# Antibody mutations against the chaperone DnaJ

The target is the molecular chaperone DnaJ from an unclassified Pseudoxanthomonas, possibly a single domain: MRRLALVAMLGLGISAAAFAQDIAESPDSDIGYASPEAALEALRNKPGVTLKEQNDWVVLNDRETLTLWSITTAQHPAHPTAVKRAVLEKDGGVYLDMQVKCGASKAVCDEVVRQFQQLNDGIRKSMGQ

The starting antibody Fv: VH: QVQLVQSGAEVKETGESLNISCKVSGNSLGARRVSWVRQMPGNGLEWMGRINIYDSSTNYRPSFQGHVTISADKSTSTAYLQWRSLKASDTAMYYCARPTLVFIPELGTFFFVLIWGQGTMVTVSS VL: EIVMTQSPLTLPVTPGAPASISCRSSQSLQYNNGFTYLDWYLQKPGQSPQLLIYLDSNRASGVPDRFSGSGSGTDFTLKISRVEAEDVGVYYCMQSFERLDFGQGTRLEIK

Predicted complex (target, then binder):
Amino acid sequence: MRRLALVAMLGLGISAAAFAQDIAESPDSDIGYASPEAALEALRNKPGVTLKEQNDWVVLNDRETLTLWSITTAQHPAHPTAVKRAVLEKDGGVYLDMQVKCGASKAVCDEVVRQFQQLNDGIRKSMGQ
Amino acid sequence: QVQLVQSGAEVKETGESLNISCKVSGNSLGARRVSWVRQMPGNGLEWMGRINIYDSSTNYRPSFQGHVTISADKSTSTAYLQWRSLKASDTAMYYCARPTLVFIPELGTFFFVLIWGQGTMVTVSS
Amino acid sequence: EIVMTQSPLTLPVTPGAPASISCRSSQSLQYNNGFTYLDWYLQKPGQSPQLLIYLDSNRASGVPDRFSGSGSGTDFTLKISRVEAEDVGVYYCMQSFERLDFGQGTRLEIK
């Protein structure tokens, strides 16, 4: 459940590691929508959200909530998948809360999580974060 | 909009103490770490160290450890750079800089970029 | 610490001519996520540094398309296809992975 992700306080680097491990072991985490398709429809119509398609992903930037969404197109091998990354400020640091809803096979979903974990790790290490 | 506003220019003599400041104004989610960067006359930019304004933890470039003190006041969102005894070689422009998070939708990621204060010129005569 | 080495340190250019600035890092700036953590800054006379290029080759908002960045692992180049008077200043490469390390700067001058 999202309580661990929301707490983001579970020890060493726990926000990212706990989120990543929880997400990797729970491909049906709470993105705040019933499905990737429901998320895309709602976000496409939300004022202030910008959208761009790239590499079989629809990328949505919700600046109001500091949230970046990555939602597969039908051409993507991991379709249907949504990845929600929200910025949290906690304990003097900037952390990413990542939630994933992936409807592909376990192997494909695990690879999506791994790729986004690497992206998130690069962000954390940028500027010594 | 987030801004870093630094204290004014200083003209000092060798052996004097000095404290210069960098106030972070405007509120946005972003890193609370402030770096100090030295620019000696005619020379490039040199990272001195950083402080987390929230908990006052510091990291110094080893060559600056013990030569300056970096501190902060959480209640005013202000970072400080302090000398106990200035030397002529401390003559330089001093910048504070802070990471801010930007969204890069075309790359499907976030990235930190620096925002900079206006600089504080410190002149130390012997 | 990653040592960043720029060349040339001074670059006189005729207005309208192209310019090229090199930066070499003492170790690879490419991370295992495919991004290269190399940024370019311009410090105009009397101003604070301003971002030109981030993550090797991406122009910052408002930066004219005559500026381009490219590179591989340890060798990076900033190009200006046609130098204008407003481009005068000092150009720095910077790596931002883990800490900040700057090149020595390249002073672009109009001759």
């Amino acid at each position: 459940m999202r309580r661990l992700a929301l707490v983001a306080m579970l020890g060493l680097g726990i926000s990212a590691a706990a989120f990543a491990q929880d997400i990797a072991e729970s491909p049906d985490s709470d993105i705040g929508y019933a499905s990737p398709e429901a998320a895309l429809e709602a976000l496409r119509n939300k004022p202030g959200v910008t959208l761009k398609e790239q590499n079989d992903w629809v990328v949505l930037n919700d600046r109001e909530t500091l949230t970046l969404w990555s939602i597969t197109t039908a051409q993507h091998p991991a379709h249907p998948t949504a990845v929600k990354r929200a910025v949290l400020e906690k304990d003097g640091g900037v952390y990413l809360d990542m939630q994933v809803k992936c409807g592909a096979s376990k192997a494909v979903c695990d690879e999506v999580v791994r790729q986004f974990q690497q992206l998130n790790d690069g962000i954390r290490k940028s500027m010594g974060q | 909009q987030v801004q870093l506003v630094q204290s004014g220019a200083e003209v000092k003599e060798t052996g004097e103490s000095l404290n210069i400041s960098c106030k972070v104004s405007g509120n946005s989610l972003g890193a609370r770490r402030v770096s100090w960067v030295r620019q000696m006359p005619g020379n490039g930019l040199e990272w001195m160290g950083r402080i987390n304004i929230y908990d006052s933890s510091t990291n110094y470039r080893p060559s600056f450890q013990g030569h300056v003190t970096i501190s902060a006041d959480k209640s005013t969102s202000t970072a400080y750079l302090q000398w106990r005894s200035l030397k002529a070689s401390d003559t330089a422009m001093y910048y504070c800089a802070r990471p801010t998070l930007v969204f890069i939708p075309e790359l499907g990621t976030f990235f930190f970029v620096l925002i900079w204060g206006q600089g504080t010129m410190v002149t130390v005569s012997s | 610490e990653i040592v960043m080495t720029q060349s040339p340190l001074t670059l006189p250019v005729t207005p309208g001519a192209p310019a090229s600035i090199s930066c070499r890092s003492s170790q690879s700036l490419q991370y295992n996520n495919g991004f290269t953590y190399l940024d370019w800054y311009l410090q105009k006379p009397g101003q604070s540094p301003q971002l030109l290029i981030y993550l090797d080759s991406n122009r910052a908002s408002g930066v004219p398309d005559r500026f381009s960045g490219s590179g591989s692992g340890t060798d990076f180049t900033l190009k200006i296809s046609r130098v204008e008077a407003e481009d005068v200043g000092v150009y720095y490469c910077m790596q931002s992975f883990e800490r900040l390390d700057f090149g020595q700067g390249t002073r672009l001058e109009i001759k």

All structures and outcomes here are computed predictions, not laboratory measurements.

## Leucine in place of H:Pro105

H:Pro105 in CDR-H3 only grazes Gln54 (H: and L: mark the heavy and light chains, each numbered sequentially; unprefixed residues are the target's). What does leucine do here?

Predicted affinity rises, and this candidate becomes the current lead. Leucine lies against the strand residues Thr50, Leu51, Lys52, Val59 and Leu60, probably burying greasy surface that proline cannot reach.

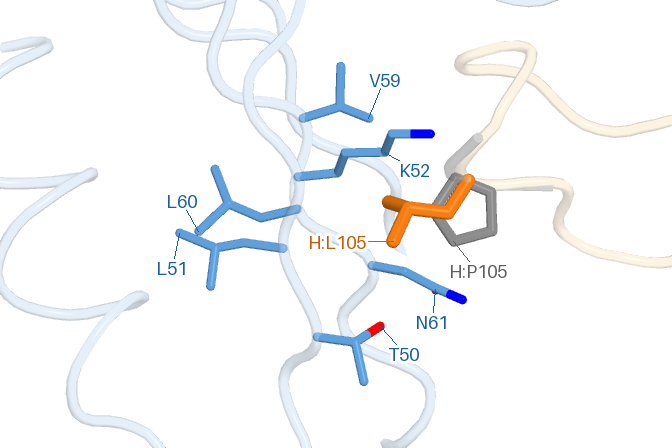
Leucine (orange) in place of H:Pro105 (gray), with target residues (blue) including Leu51, Val59 and Leu60. Each close-up shows one of several predicted models, with close polar atoms joined by dashes; a bond that most other predictions lack is treated as absent in the text.

## Lysine in place of H:Pro99

In the current lead, H:Pro99 of CDR-H3 has no lasting target contact. How does a long, charged side chain fare?

Predicted affinity falls. Lysine hydrogen-bonds to the Ser126 backbone and rests on Met127, but the pose shifts and L:Tyr31 loses its hydrogen bond to Asp121. The rearrangement may cost more than lysine gains.

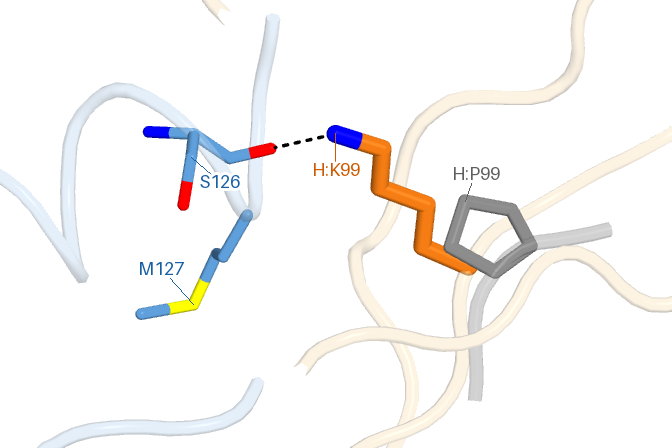
Lysine in place of H:Pro99, with Ser126 and Met127.

## Serine in place of H:Ala31, proline in place of H:Arg32, lysine in place of H:Pro99

In CDR-H1, H:Ala31 has no stable contact and H:Arg32 leans on Gly92. What happens when both change alongside the same lysine mutation?

Predicted affinity rises, and all three mutations enter the current lead. Serine meets Met127, proline skims Gly92, and lysine repeats its contacts. In a shifted pose, H:Thr109 and H:Phe111 gain packing on the target's helix at Leu119, Gly122 and Ile123, while H:Leu105 loses Leu51 and Val59. Since lysine alone was unfavorable, the CDR-H1 pair seems to matter, though their shares cannot be separated.

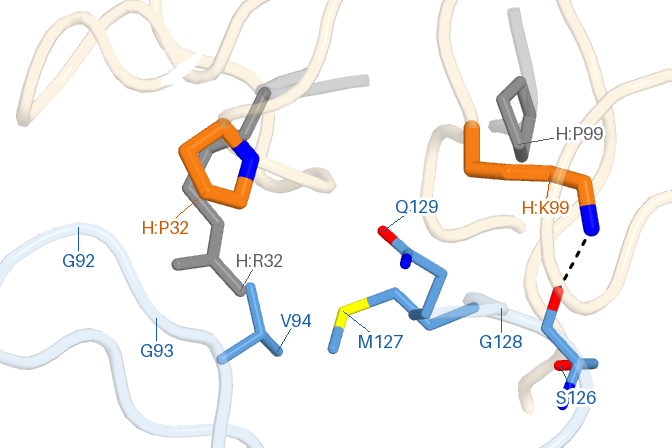
Proline in place of H:Arg32 and lysine in place of H:Pro99, with Gly92, Ser126 and Met127.

## Tyrosine in place of H:Phe112

H:Phe112 in CDR-H3 nestles against Val94, Ile123, Ser126 and Met127, and its backbone hydrogen-bonds to Ser126. Is there room for a hydroxyl?

Predicted affinity falls. Tyrosine keeps only Ile123 and Met127, the pose moves, and H:Thr109 loses Arg85 and Leu119. Despite new hydrogen bonds to Gln129 elsewhere, a polar tip seems ill suited to this largely nonpolar site.

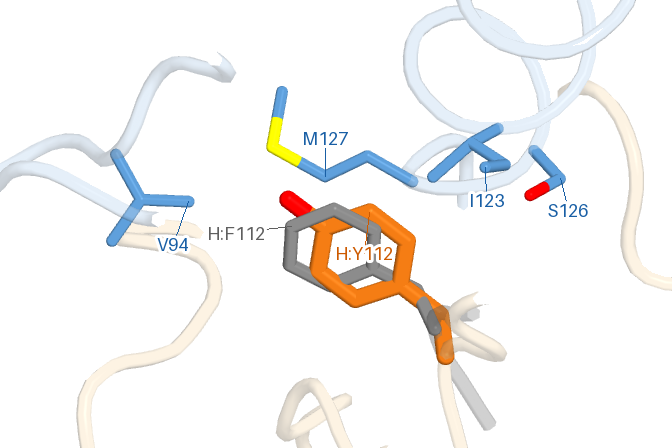
Tyrosine in place of H:Phe112, with Val94, Ile123, Ser126 and Met127.

## Valine in place of H:Pro32

H:Pro32 just brushes Gly92 in a target loop. How does valine compare?

The candidate's predicted affinity falls. Valine sits more fully on Gly92, but H:Ser31 loses Met127. Proline's rigid backbone may help position its neighbor.

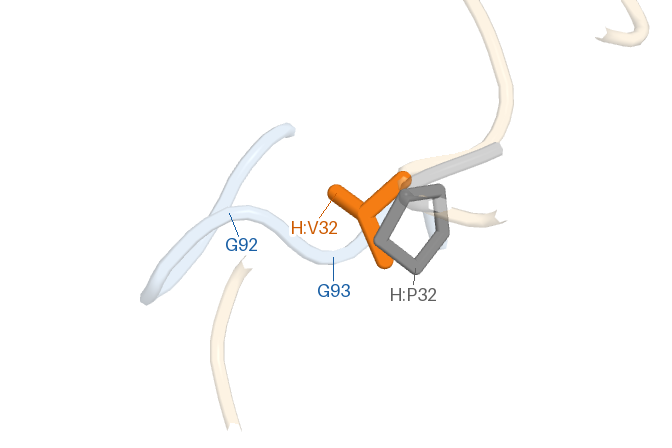
Valine in place of H:Pro32, with Gly92 and Gly93.

## Glycine in place of H:Ser31, isoleucine in place of H:Leu101, phenylalanine in place of H:Leu107

H:Ser31 contacts Met127; in CDR-H3, H:Leu101 rests on Val87 and H:Leu107 grazes Gln54. What does this combination do?

Predicted affinity falls sharply. Glycine merely skims Val94, isoleucine keeps Val87, and phenylalanine meets Arg3. The pose shifts, parting H:Lys99 from Met127 and H:Thr109 from Arg85 and Leu119. These losses may explain the drop, but no single mutation can be blamed.

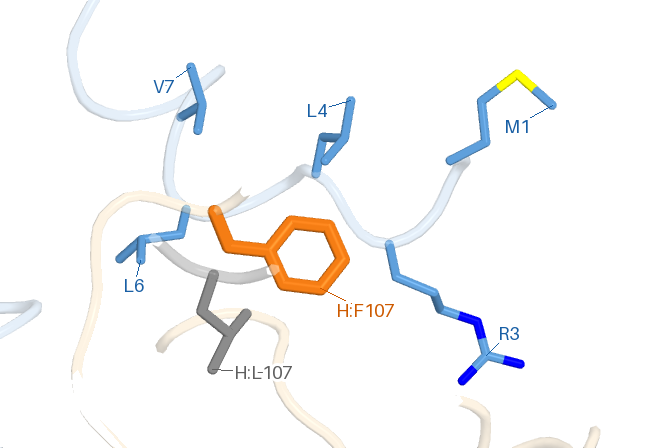
Phenylalanine in place of H:Leu107, with Arg3 and neighboring N-terminal residues.

## Leucine in place of L:Phe35

L:Phe35 in CDR-L1 covers Leu119 and Gly122 on the helix. Can an aliphatic side chain do the same?

Here predicted affinity falls. Leucine makes no lasting contact, H:Thr109 loses Arg85 and Leu119, and H:Phe111 loses Gly122. A flat ring probably suits the surface that glycine leaves open, and may brace CDR-H3.

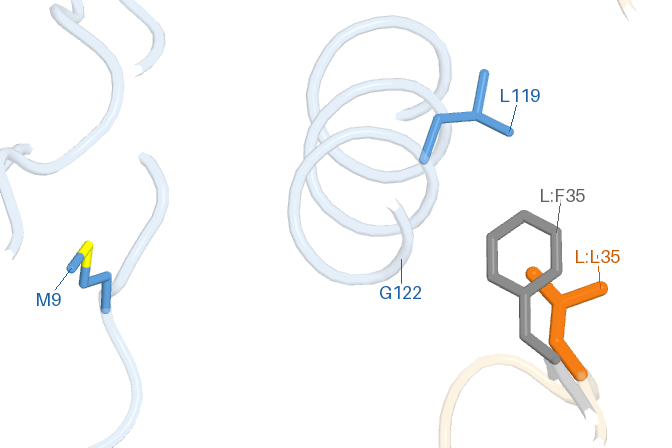
Leucine in place of L:Phe35, with Leu119 and Gly122.

## Phenylalanine in place of L:Asn58

L:Asn58 in CDR-L2 has no steady hold on the target. Does an aromatic ring change that?

Predicted affinity is essentially unchanged. Phenylalanine finds no stable partner either, and the mutation is not kept.

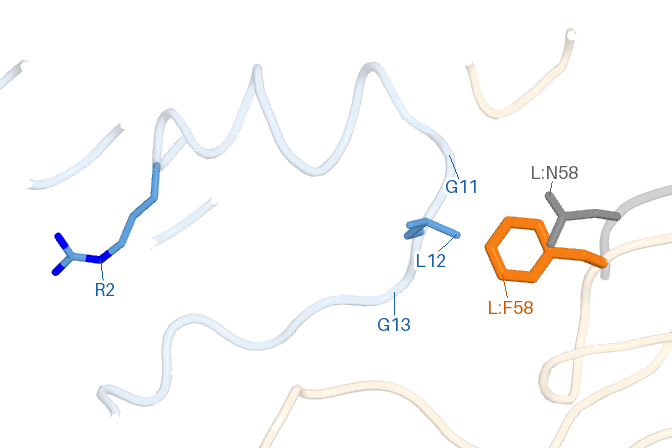
Phenylalanine in place of L:Asn58, with Arg2, Gly11, Leu12 and Gly13.

## Tryptophan in place of H:Lys99 and of H:Thr109, threonine in place of L:Tyr31

H:Lys99 hydrogen-bonds to the Ser126 backbone and touches Met127. H:Thr109 hydrogen-bonds to Arg85 and touches Leu119, while L:Tyr31 lies on Lys125. How does the interface take these mutations?

Predicted affinity falls steeply. No reliable binding pose emerges, so new contacts cannot be described. Crowding by the tryptophans and lost hydrogen bonds are plausible but unconfirmed causes.

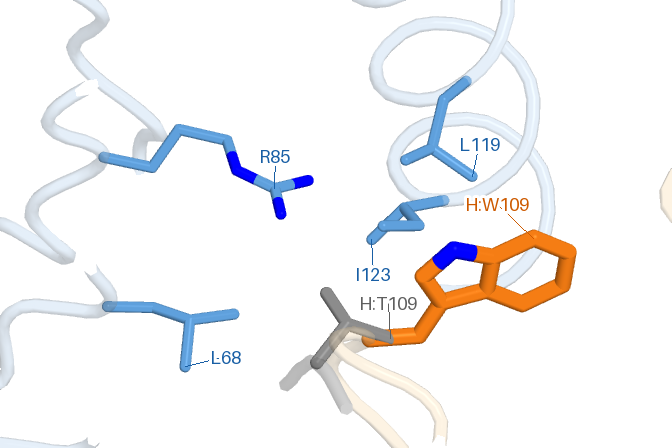
Tryptophan in place of H:Thr109, with Leu68, Arg85, Leu119 and Ile123.

## Phenylalanine in place of H:Tyr54

H:Tyr54 in CDR-H2 rests on the loop residues Asp91 and Gly92. Does its hydroxyl matter?

Predicted affinity holds about level. Phenylalanine makes the same contacts, suggesting that the ring does the work. The current lead keeps tyrosine.

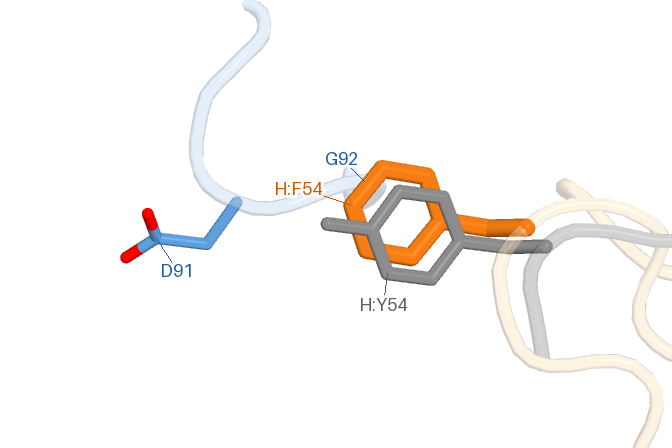
Phenylalanine in place of H:Tyr54, with Asp91 and Gly92.

## Tyrosine in place of H:Phe111, asparagine in place of L:Tyr31, methionine in place of L:Phe35

These aromatics line the helix: H:Phe111 at Gly122, Ile123 and Ser126, L:Tyr31 at Lys125, and L:Phe35 at Leu119 and Gly122. What follows when all three change?

Predicted affinity falls. Asparagine hydrogen-bonds to Lys125, but tyrosine retains only Ser126 and methionine hardly reaches Leu119. The pose shifts, and H:Thr109 again loses Arg85 and Leu119. Thinner packing on the helix is a likely cause, though the mutations are not separated.

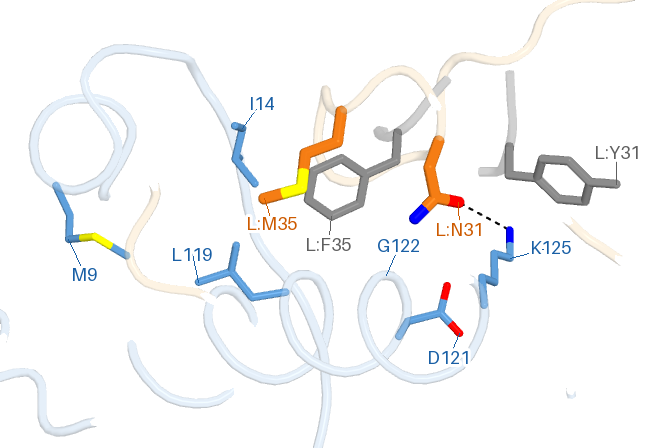
Methionine in place of L:Phe35 and asparagine in place of L:Tyr31, with Leu119, Gly122 and Lys125.

## Alanine in place of H:Phe110

H:Phe110 in CDR-H3 presses on the strand residues Leu68 and Val87. What comes of removing its ring?

Predicted affinity rises, making this candidate the current lead. Alanine touches Ile123, H:Phe103 gains Val87, and H:Leu105 regains Thr50 and Leu51, although H:Lys99 leaves Met127 and H:Thr109 leaves Leu119. The smaller residue probably lets the rest of the loop settle against the strands.

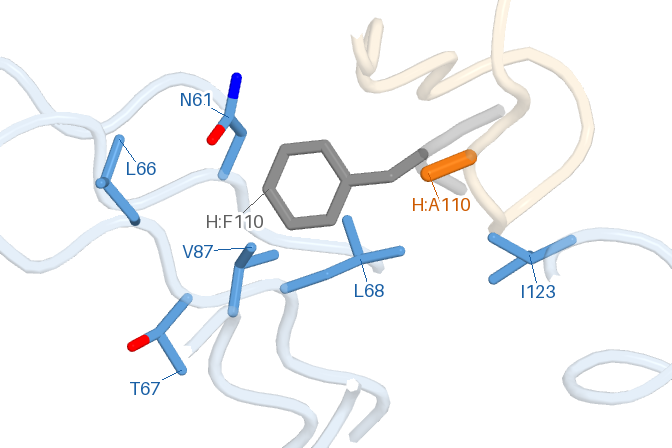
Alanine in place of H:Phe110, with Leu68, Val87 and Ile123.

## Alanine in place of L:Asp56

L:Asp56 in CDR-L2 makes no persistent target contact. Does its charge count?

Predicted affinity barely moves. Alanine also stays clear of the target, and the mutation is left behind.

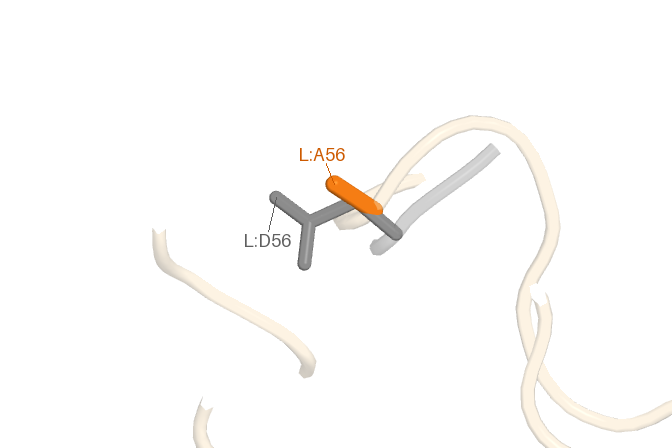
Alanine in place of L:Asp56, with no target residue close enough to draw.

## Leucine in place of H:Gly30

H:Gly30 in CDR-H1 lightly touches Val94. What does adding a side chain do?

Predicted affinity stays about the same, so glycine remains. Leucine likewise only grazes Val94. Elsewhere, H:Arg50 hydrogen-bonds to the Gln129 backbone and H:Lys99 regains Met127; why this brings no benefit is unclear.

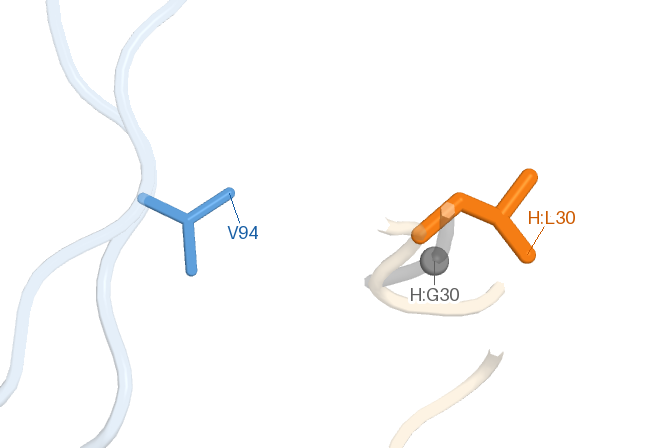
Leucine in place of H:Gly30, with Val94.

## Tyrosine in place of H:Arg33, phenylalanine in place of H:Ala110, proline in place of H:Phe112

H:Arg33 hydrogen-bonds to the Gly128 backbone and contacts Gln129. H:Ala110 touches Ile123, and H:Phe112 spans Val94, Ile123, Ser126 and Met127. How does this candidate fare?

Its predicted affinity falls. Tyrosine rests on Gly128 without the hydrogen bond, and proline, lacking a backbone NH, keeps only Ile123 and Met127. In a shifted pose, phenylalanine occupies Leu66, Leu68 and Val87 while H:Phe103 loses Leu66 and Val87. The rings may compete, but any of the mutations could contribute.

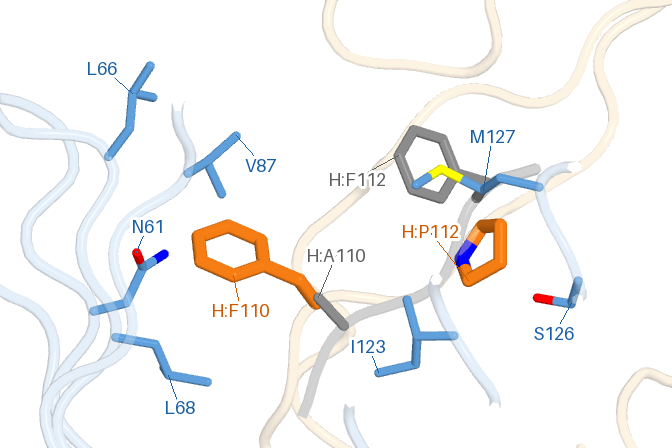
Proline in place of H:Phe112 and phenylalanine in place of H:Ala110, with Leu66, Val87, Ile123 and Met127.

## What this target wants

The best design carries H:Ser31, H:Pro32, H:Lys99, H:Leu105 and H:Ala110. Its modelled interface is confident, and its predicted affinity is far above the start's: VH: QVQLVQSGAEVKETGESLNISCKVSGNSLGSPRVSWVRQMPGNGLEWMGRINIYDSSTNYRPSFQGHVTISADKSTSTAYLQWRSLKASDTAMYYCARKTLVFILELGTAFFVLIWGQGTMVTVSS VL: EIVMTQSPLTLPVTPGAPASISCRSSQSLQYNNGFTYLDWYLQKPGQSPQLLIYLDSNRASGVPDRFSGSGSGTDFTLKISRVEAEDVGVYYCMQSFERLDFGQGTRLEIK

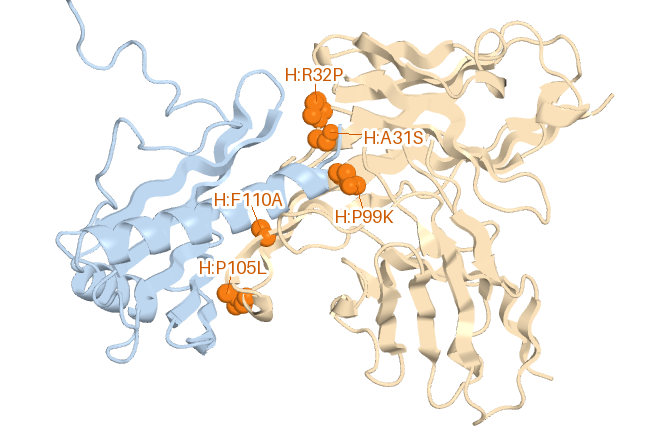
The final complex, with the target pale blue, the binder pale orange and mutated side chains as orange spheres.

On the target's strands, the predictions favor hydrophobic side chains: H:Leu105 on Leu51, Val59 and Leu60, and H:Phe103 on Leu66, Leu68 and Val87, with a small residue at H:110 leaving room. On the helix they favor aromatics, especially H:Phe112 at Ile123 and Met127 and L:Phe35 at Gly122.

The modelled interface also retains hydrogen bonds from H:Thr109 to Arg85, H:Arg33 to Gly128 and H:Lys99 to Ser126, though that lysine appears only in an improved design alongside H:Ser31 and H:Pro32. The predictions disfavor a hydroxyl on the H:112 ring, leucine at L:35, valine at H:32 and combinations that dislodge H:Thr109 from Arg85. The mutations tried at H:30, H:54, L:56 and L:58 make little predicted difference.